Interviewer: The target is a Streptomyces two-component system response regulator, possibly just one domain of it: MAPIRRSAASRWSRRESSTRPEPDAACPLTERELDVARLVAVGRTNQEICDRLVVSLSTVKTHLAKIQQKIDARNRVEIAAWAWERGMVRER

The starting binder is a nanobody, numbered sequentially along its chain: EVQLVESGGGLVQAGGSLRLSCAASGSTISNDAMGWYRQAPGKQRVVVASIDADDDANYSNSVKGRFTISRDNAKNTVYLQMNSLKPEDTAVYYCWLLSDRLGEYWGQGTQVTVSS

Predicted complex (target, then binder):
Amino acid sequence: MAPIRRSAASRWSRRESSTRPEPDAACPLTERELDVARLVAVGRTNQEICDRLVVSLSTVKTHLAKIQQKIDARNRVEIAAWAWERGMVRER
Amino acid sequence: EVQLVESGGGLVQAGGSLRLSCAASGSTISNDAMGWYRQAPGKQRVVVASIDADDDANYSNSVKGRFTISRDNAKNTVYLQMNSLKPEDTAVYYCWLLSDRLGEYWGQGTQVTVSS
Repeated sequence: MAPIRRSAASRWSRRESSTRPEPDAACPLTERELDVARLVAVGRTNQEICDRLVVSLSTVKTHLAKIQQKIDARNRVEIAAWAWERGMVRER
Repeated sequence: EVQLVESGGGLVQAGGSLRLSCAASGSTISNDAMGWYRQAPGKQRVVVASIDADDDANYSNSVKGRFTISRDNAKNTVYLQMNSLKPEDTAVYYCWLLSDRLGEYWGQGTQVTVSS
């Protein structure tokens, strides 16, 4: 039988998000990391994140590396997808 | 284990000054980002100031020009000099440390109360 029954597409499907996890109960990110992830999800640049969160670029990069490790994201697009999928993103 | 201990808080009249200290143990702060956050009663913890290993200091708009963050790597300590204090500066002030390797750490907080 095919070993592909756990496809990445099924994890990201709308059906799997119909029982959306409680954001704050199961979230692996710290509140500072969530602040960064939310800004990434709405398309902010690293410099805009620095300005908004009052931290240096090196600090933003440290947060991004930790976020990627914790949620197993390969890039900013996957961080954004994760944040939207879990209902973490607020209106601008 | 990294531990952060704040001191220097207290009661001060509006217009006065305080200097907060945060002594770190369990890590050498020379390569870390550090900062100060504050939490007023019933509100969320918000950033006040931060400084990175290159002494790049950043301030929230509400404190810029009044507060100065600095670090002394020999004493493993970060400071917040708070001048021209206002009643809206009343909060618990928390020291914050971010290590690339060890992650994020918080102090227990020190109360600052500014009376009018």

Where do they meet?

Designer: Every structure and binding verdict here comes from computation, with nothing measured. The site spans the target's helical residues Arg32, Glu33, Leu53, Ser58, Thr59, Thr62, His63 and Lys66, plus loop residues Thr30 and Val54 to Ser56. The binder's CDR2 lies along Val54 to Ser58, its CDR3 reaches Thr30, Arg32, Thr62, His63 and Lys66, and its framework rests against Arg32 and Val54.

Interviewer: What does the binder mutation p.Arg101Ser do in CDR3?

Designer: It is predicted to be harmful. Arg101 only grazes the target's Lys66, yet with serine there is no reliable pose. So faint a contact doesn't explain the loss.

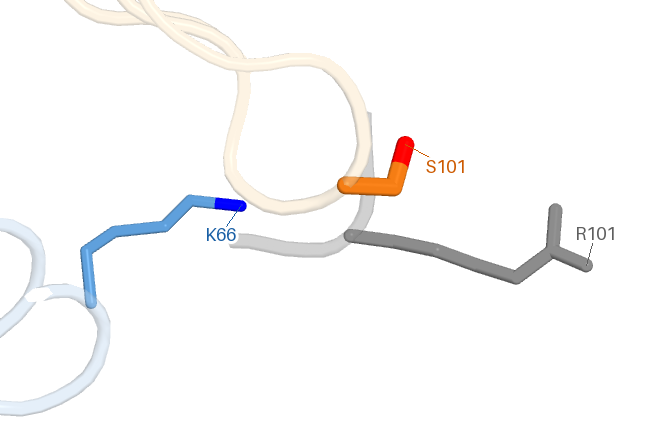
The binder's p.Arg101Ser overlaid near Lys66, with the old side chain gray, the new one orange and target residues blue. Throughout, dashed lines are the polar contacts of just the one model drawn; the text goes by what most predictions agree on, which may be fewer bonds.

Interviewer: And p.Ser50Thr, in CDR2?

Designer: That is predicted to be harmless, with no clear gain. Threonine keeps serine's hydrogen bond to the backbone of the target's Val54 and adds packing against Val55. However, the binder's Asp52 loses its bond to Ser58, and its Glu104 stops packing against Thr30. These may cancel out, and Ser50 stays.

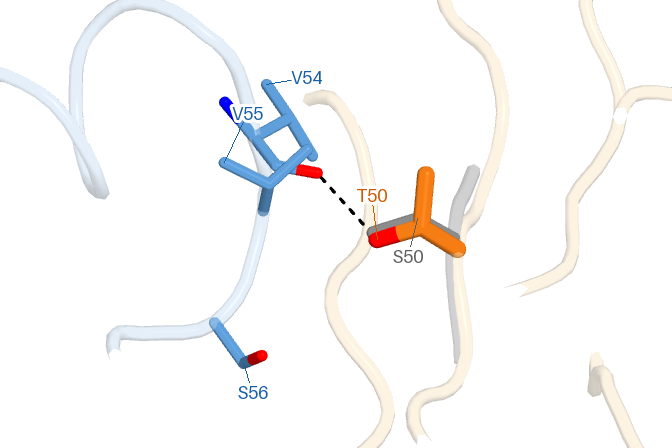
The p.Ser50Thr mutation beside the target's Val54, Val55 and Ser56.

Interviewer: How about p.Ser50Glu with p.Gly103Ser?

Designer: Together they are predicted to be harmful, and the binder has no dependable placement. Glutamate cannot donate a hydrogen bond as Ser50's hydroxyl can near the target's Val54. But Gly103, which brushes the target's Lys66 from CDR3, changes too, so either could be responsible.

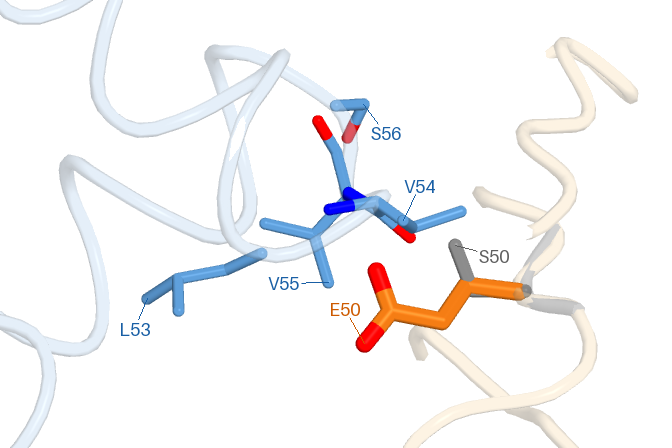
The p.Ser50Glu mutation on the earlier pose, beside the target's Leu53 to Ser56.

Interviewer: What about p.Tyr59Trp with p.Leu98Pro?

Designer: This design is predicted to be harmful, and its pose is uncertain. In CDR2, Tyr59 only skims the target's Val54, whereas Leu98 in CDR3 nestles against Thr62 and His63. Proline could remove that packing and constrain the backbone, though its effect isn't isolated.

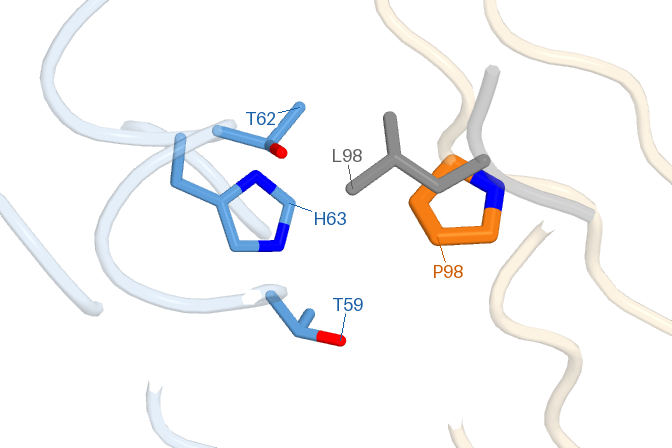
The p.Leu98Pro mutation on the earlier pose, with the target's Thr59, Thr62 and His63.

Interviewer: What happens with p.Asp100Tyr in CDR3?

Designer: The prediction is that it's harmful. Asp100 hydrogen-bonds to the target's Thr62 and, through its backbone, to Lys66. Tyrosine yields no trustworthy pose, perhaps because its ring is too large to sit against this helix.

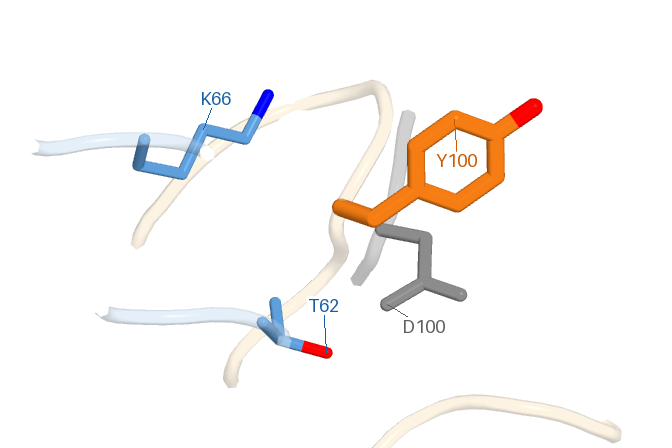
The p.Asp100Tyr mutation on the earlier pose, with the target's Thr62 and Lys66.

Interviewer: And p.Asn58Ser with p.Asp100Trp?

Designer: They are also predicted to be harmful, leaving the binding mode unresolved. Shortening Asn58 in CDR2 may sacrifice its packing against the target's Val54 and Val55, while tryptophan puts another large ring at position 100. The two effects can't be separated.

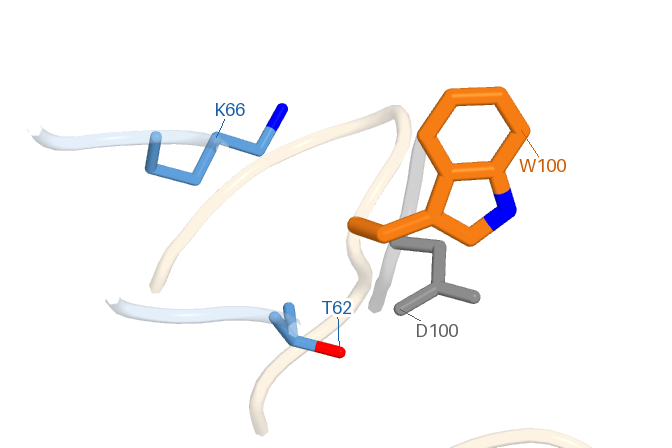
The p.Asp100Trp mutation on the earlier pose, with the target's Thr62 and Lys66.

Interviewer: What does p.Asp100Ser do?

Designer: It is predicted to be helpful, and this becomes the working design. Ser100 keeps the backbone hydrogen bond to the target's Lys66 but gives up the bond to Thr62. The contacts alone don't account for the gain. Possibly a small, neutral side chain fits more easily and costs less to shield from water.

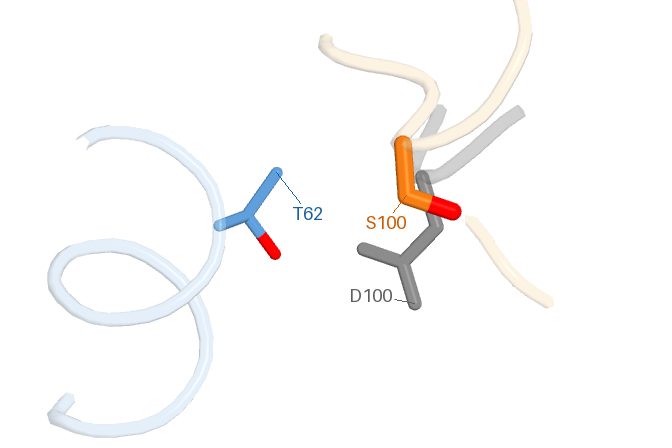
The p.Asp100Ser mutation beside the target's Thr62.

Interviewer: From there, what about p.Ser100Leu with p.Gly103Asp?

Designer: The pair is predicted to be very harmful. Ser100's backbone bond and Gly103's light touch, both to the target's Lys66, give way to an uncertain pose. Leucine may be too bulky, but the aspartate could equally be the cause.

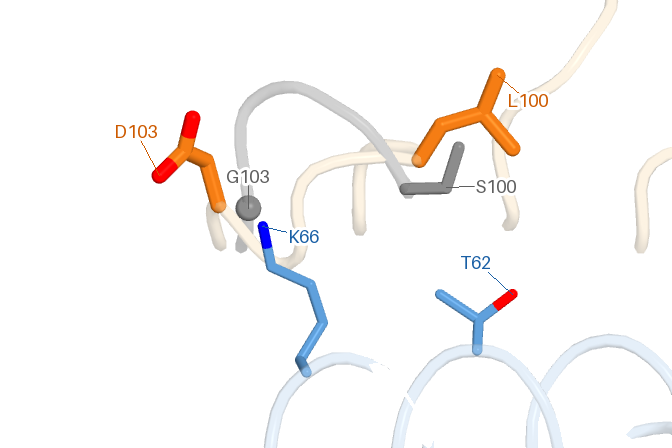
The p.Ser100Leu and p.Gly103Asp mutations on the earlier pose, with the target's Thr62 and Lys66.

Interviewer: And p.Gly103Asp alone?

Designer: By itself it is predicted to be strongly harmful. An acid near the target's Lys66 looks attractive, but no convincing pose emerges. With its present neighbours, position 103 may need glycine's flexibility.

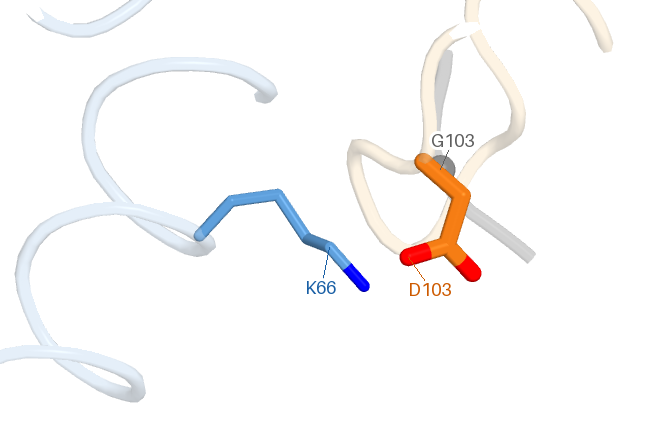
The p.Gly103Asp mutation on the earlier pose, near the target's Lys66.

Interviewer: How does p.Gly103Leu compare?

Designer: It too is predicted to be very harmful. The binder again lacks a reliable placement, where glycine lay lightly against the target's Lys66. Since both an acidic and a hydrophobic replacement do badly, the obstacle is probably space or loop shape.

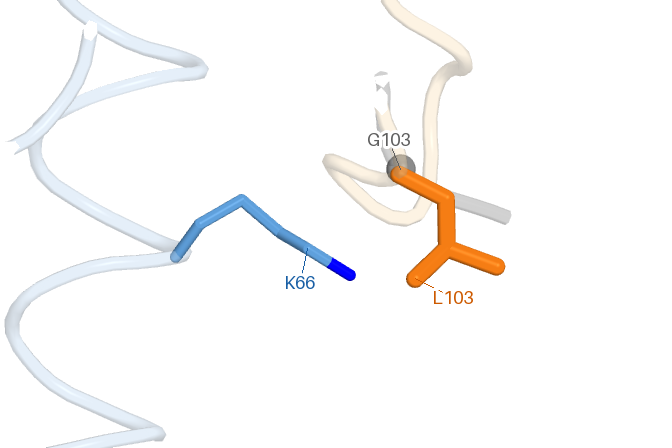
The p.Gly103Leu mutation on the earlier pose, near the target's Lys66.

Interviewer: What about p.Leu102Gly with p.Gly103Asp?

Designer: That combination is predicted to be very helpful, and it becomes the working design. Leu102 had no lasting target contact. Gly102 skims the target's Glu33, Thr62 and Lys66, and Asp103 forms a salt bridge with Lys66. The binder's Leu98 also gains packing against Thr59.

There are costs. The binder's Ala33 and Asp56 stop packing against Thr59 and Ser56 respectively, its Ser100 loses the backbone bond, and its Glu104 comes close to the like-charged Glu33. Since Asp103 was unfavorable beside leucine, I infer that Gly102 lets the loop bend to present the acid. Gly102 alone is untested.

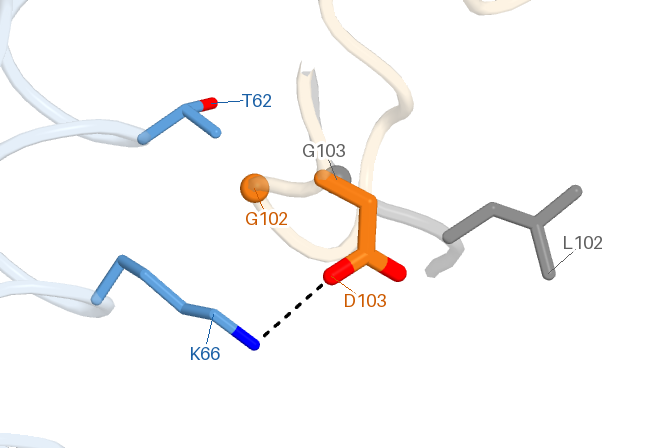
The p.Leu102Gly and p.Gly103Asp mutations with the target's Thr62 and Lys66, the old binder laid onto the new pose.

Interviewer: And p.Gly102Met with p.Asp103Gly?

Designer: These are predicted to be markedly harmful. The salt bridge disappears, and both residues merely brush the target's Lys66. The binder's Ala33, Asp56 and Ser100 regain their contacts and its Glu104 moves clear of Glu33, but its Leu98 leaves Thr59. The recovered contacts seem worth less than those lost.

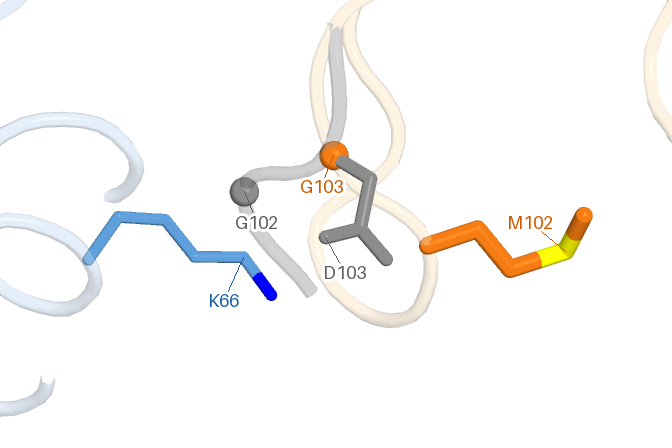
The p.Gly102Met and p.Asp103Gly mutations near the target's Lys66, the old binder laid onto the new pose.

Interviewer: What does p.Ser50Arg do?

Designer: It is predicted to be severely harmful, with no credible pose. Ser50 sits close enough to bond to the backbone of the target's Val54, so a long, charged side chain probably has no room. That fits the results with threonine and glutamate.

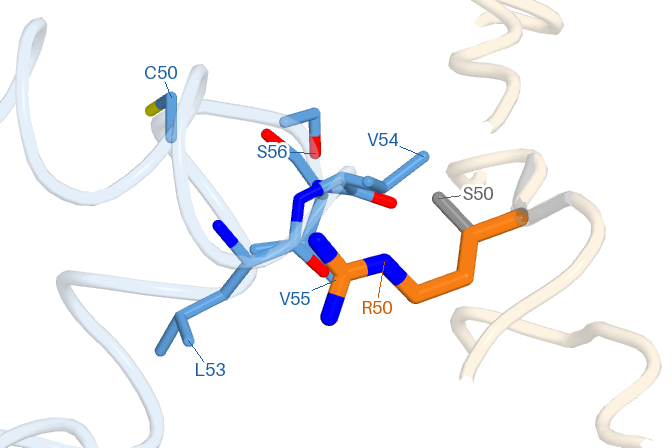
The binder's p.Ser50Arg on the earlier pose, with the target's Cys50 and Leu53 to Ser56.

Interviewer: How about p.Tyr59His with p.Gly102Pro?

Designer: Very harmful, the prediction says, and the pose is in doubt. Tyr59 and Gly102 touch the target only lightly, but proline would stiffen CDR3 just where flexibility seems useful. The histidine may contribute as well.

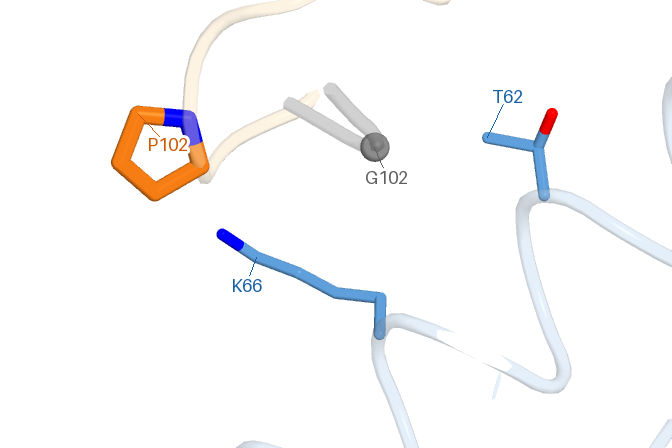
The p.Gly102Pro mutation on the earlier pose, with the target's Thr62 and Lys66.

Interviewer: And p.Asp56Thr with p.Tyr59Trp?

Designer: This CDR2 pair is predicted to be harmful. Thr56 loses aspartate's faint contact with the target's Ser56, while Trp59 grazes Val54 just as tyrosine does. Such small shifts don't explain the decline.

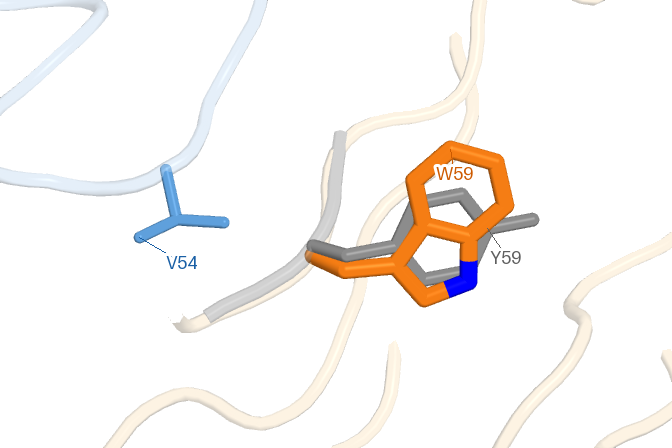
The p.Tyr59Trp mutation beside the target's Val54.

Interviewer: What happens with p.Asp52Ser and p.Ser99Ala?

Designer: They are predicted to be highly harmful, and the binder adopts a different pose. Asp52 hydrogen-bonds to the target's Ser56 and Ser58, whereas Ser52 rests against Arg32. In CDR3, position 99 moves from skimming Thr62 to skimming Arg38. Asp52 may anchor the orientation, though it doesn't change alone.

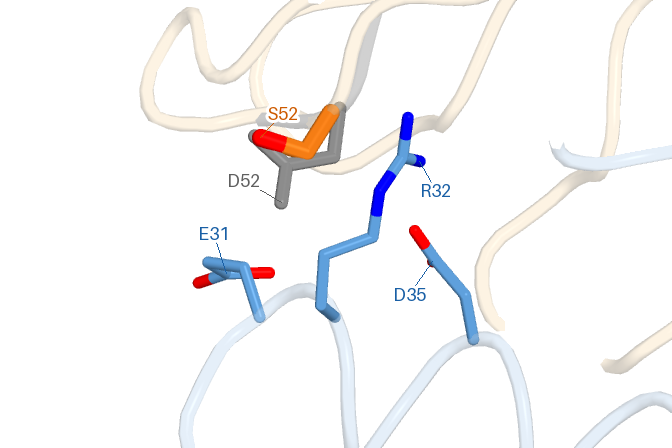
The p.Asp52Ser mutation with the target's Glu31, Arg32 and Asp35, the old binder laid onto the new pose.

Interviewer: And p.Tyr59Leu with p.Leu98His?

Designer: This design is predicted to be very harmful, with no settled placement. Leu98 packs against the target's Thr59, Thr62 and His63, where a flat, polar histidine may fit poorly. Replacing Tyr59, at the edge of Val54, could also matter.

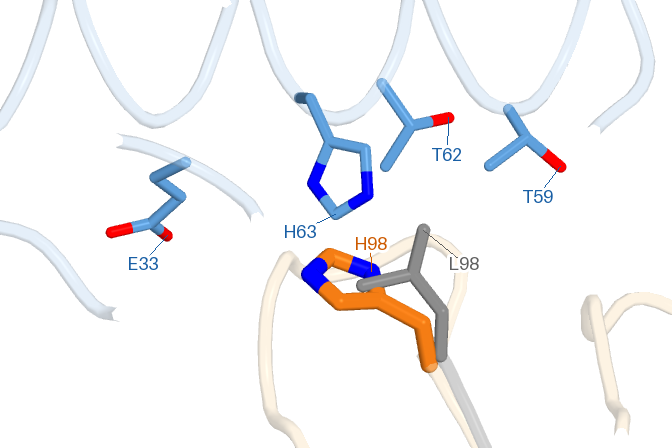
The p.Leu98His mutation on the earlier pose, with the target's Glu33, Thr59, Thr62 and His63.

Interviewer: Which design comes out best?

Designer: The one carrying p.Asp100Ser, p.Leu102Gly and p.Gly103Asp. It is predicted to bind far better than the start, with a confidently modelled interface: EVQLVESGGGLVQAGGSLRLSCAASGSTISNDAMGWYRQAPGKQRVVVASIDADDDANYSNSVKGRFTISRDNAKNTVYLQMNSLKPEDTAVYYCWLLSSRGDEYWGQGTQVTVSS

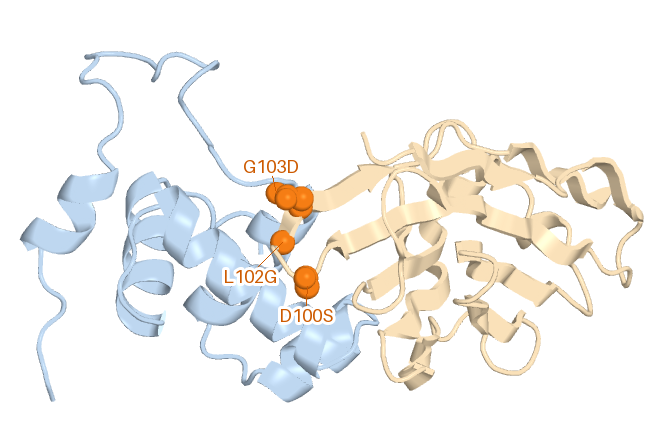
The whole final complex, target pale blue and binder pale orange, with side chains that differ from the start as orange spheres.

Interviewer: So what does this target want from a binder?

Designer: Along the target's Val54 to Ser58, the predictions favor a small hydroxyl side chain at binder position 50, with Asp52 hydrogen-bonding and Val47 and Asn58 packing. On the adjoining helix, they favor leucine at 98, serine at 100, and glycine at 102 paired with aspartate at 103 to meet Lys66. The binder's Tyr37, Trp106 and Glu104 surround Arg32, with Glu104 forming a salt bridge there and a hydrogen bond to Thr30, although those three are never varied.

The predictions disfavor long, charged side chains at 50, large rings at 100, serine in place of Arg101, and aspartate or leucine at 103 while Leu102 remains. Proline in CDR3 and replacements for Tyr59 also look risky, but that evidence comes only from paired mutations.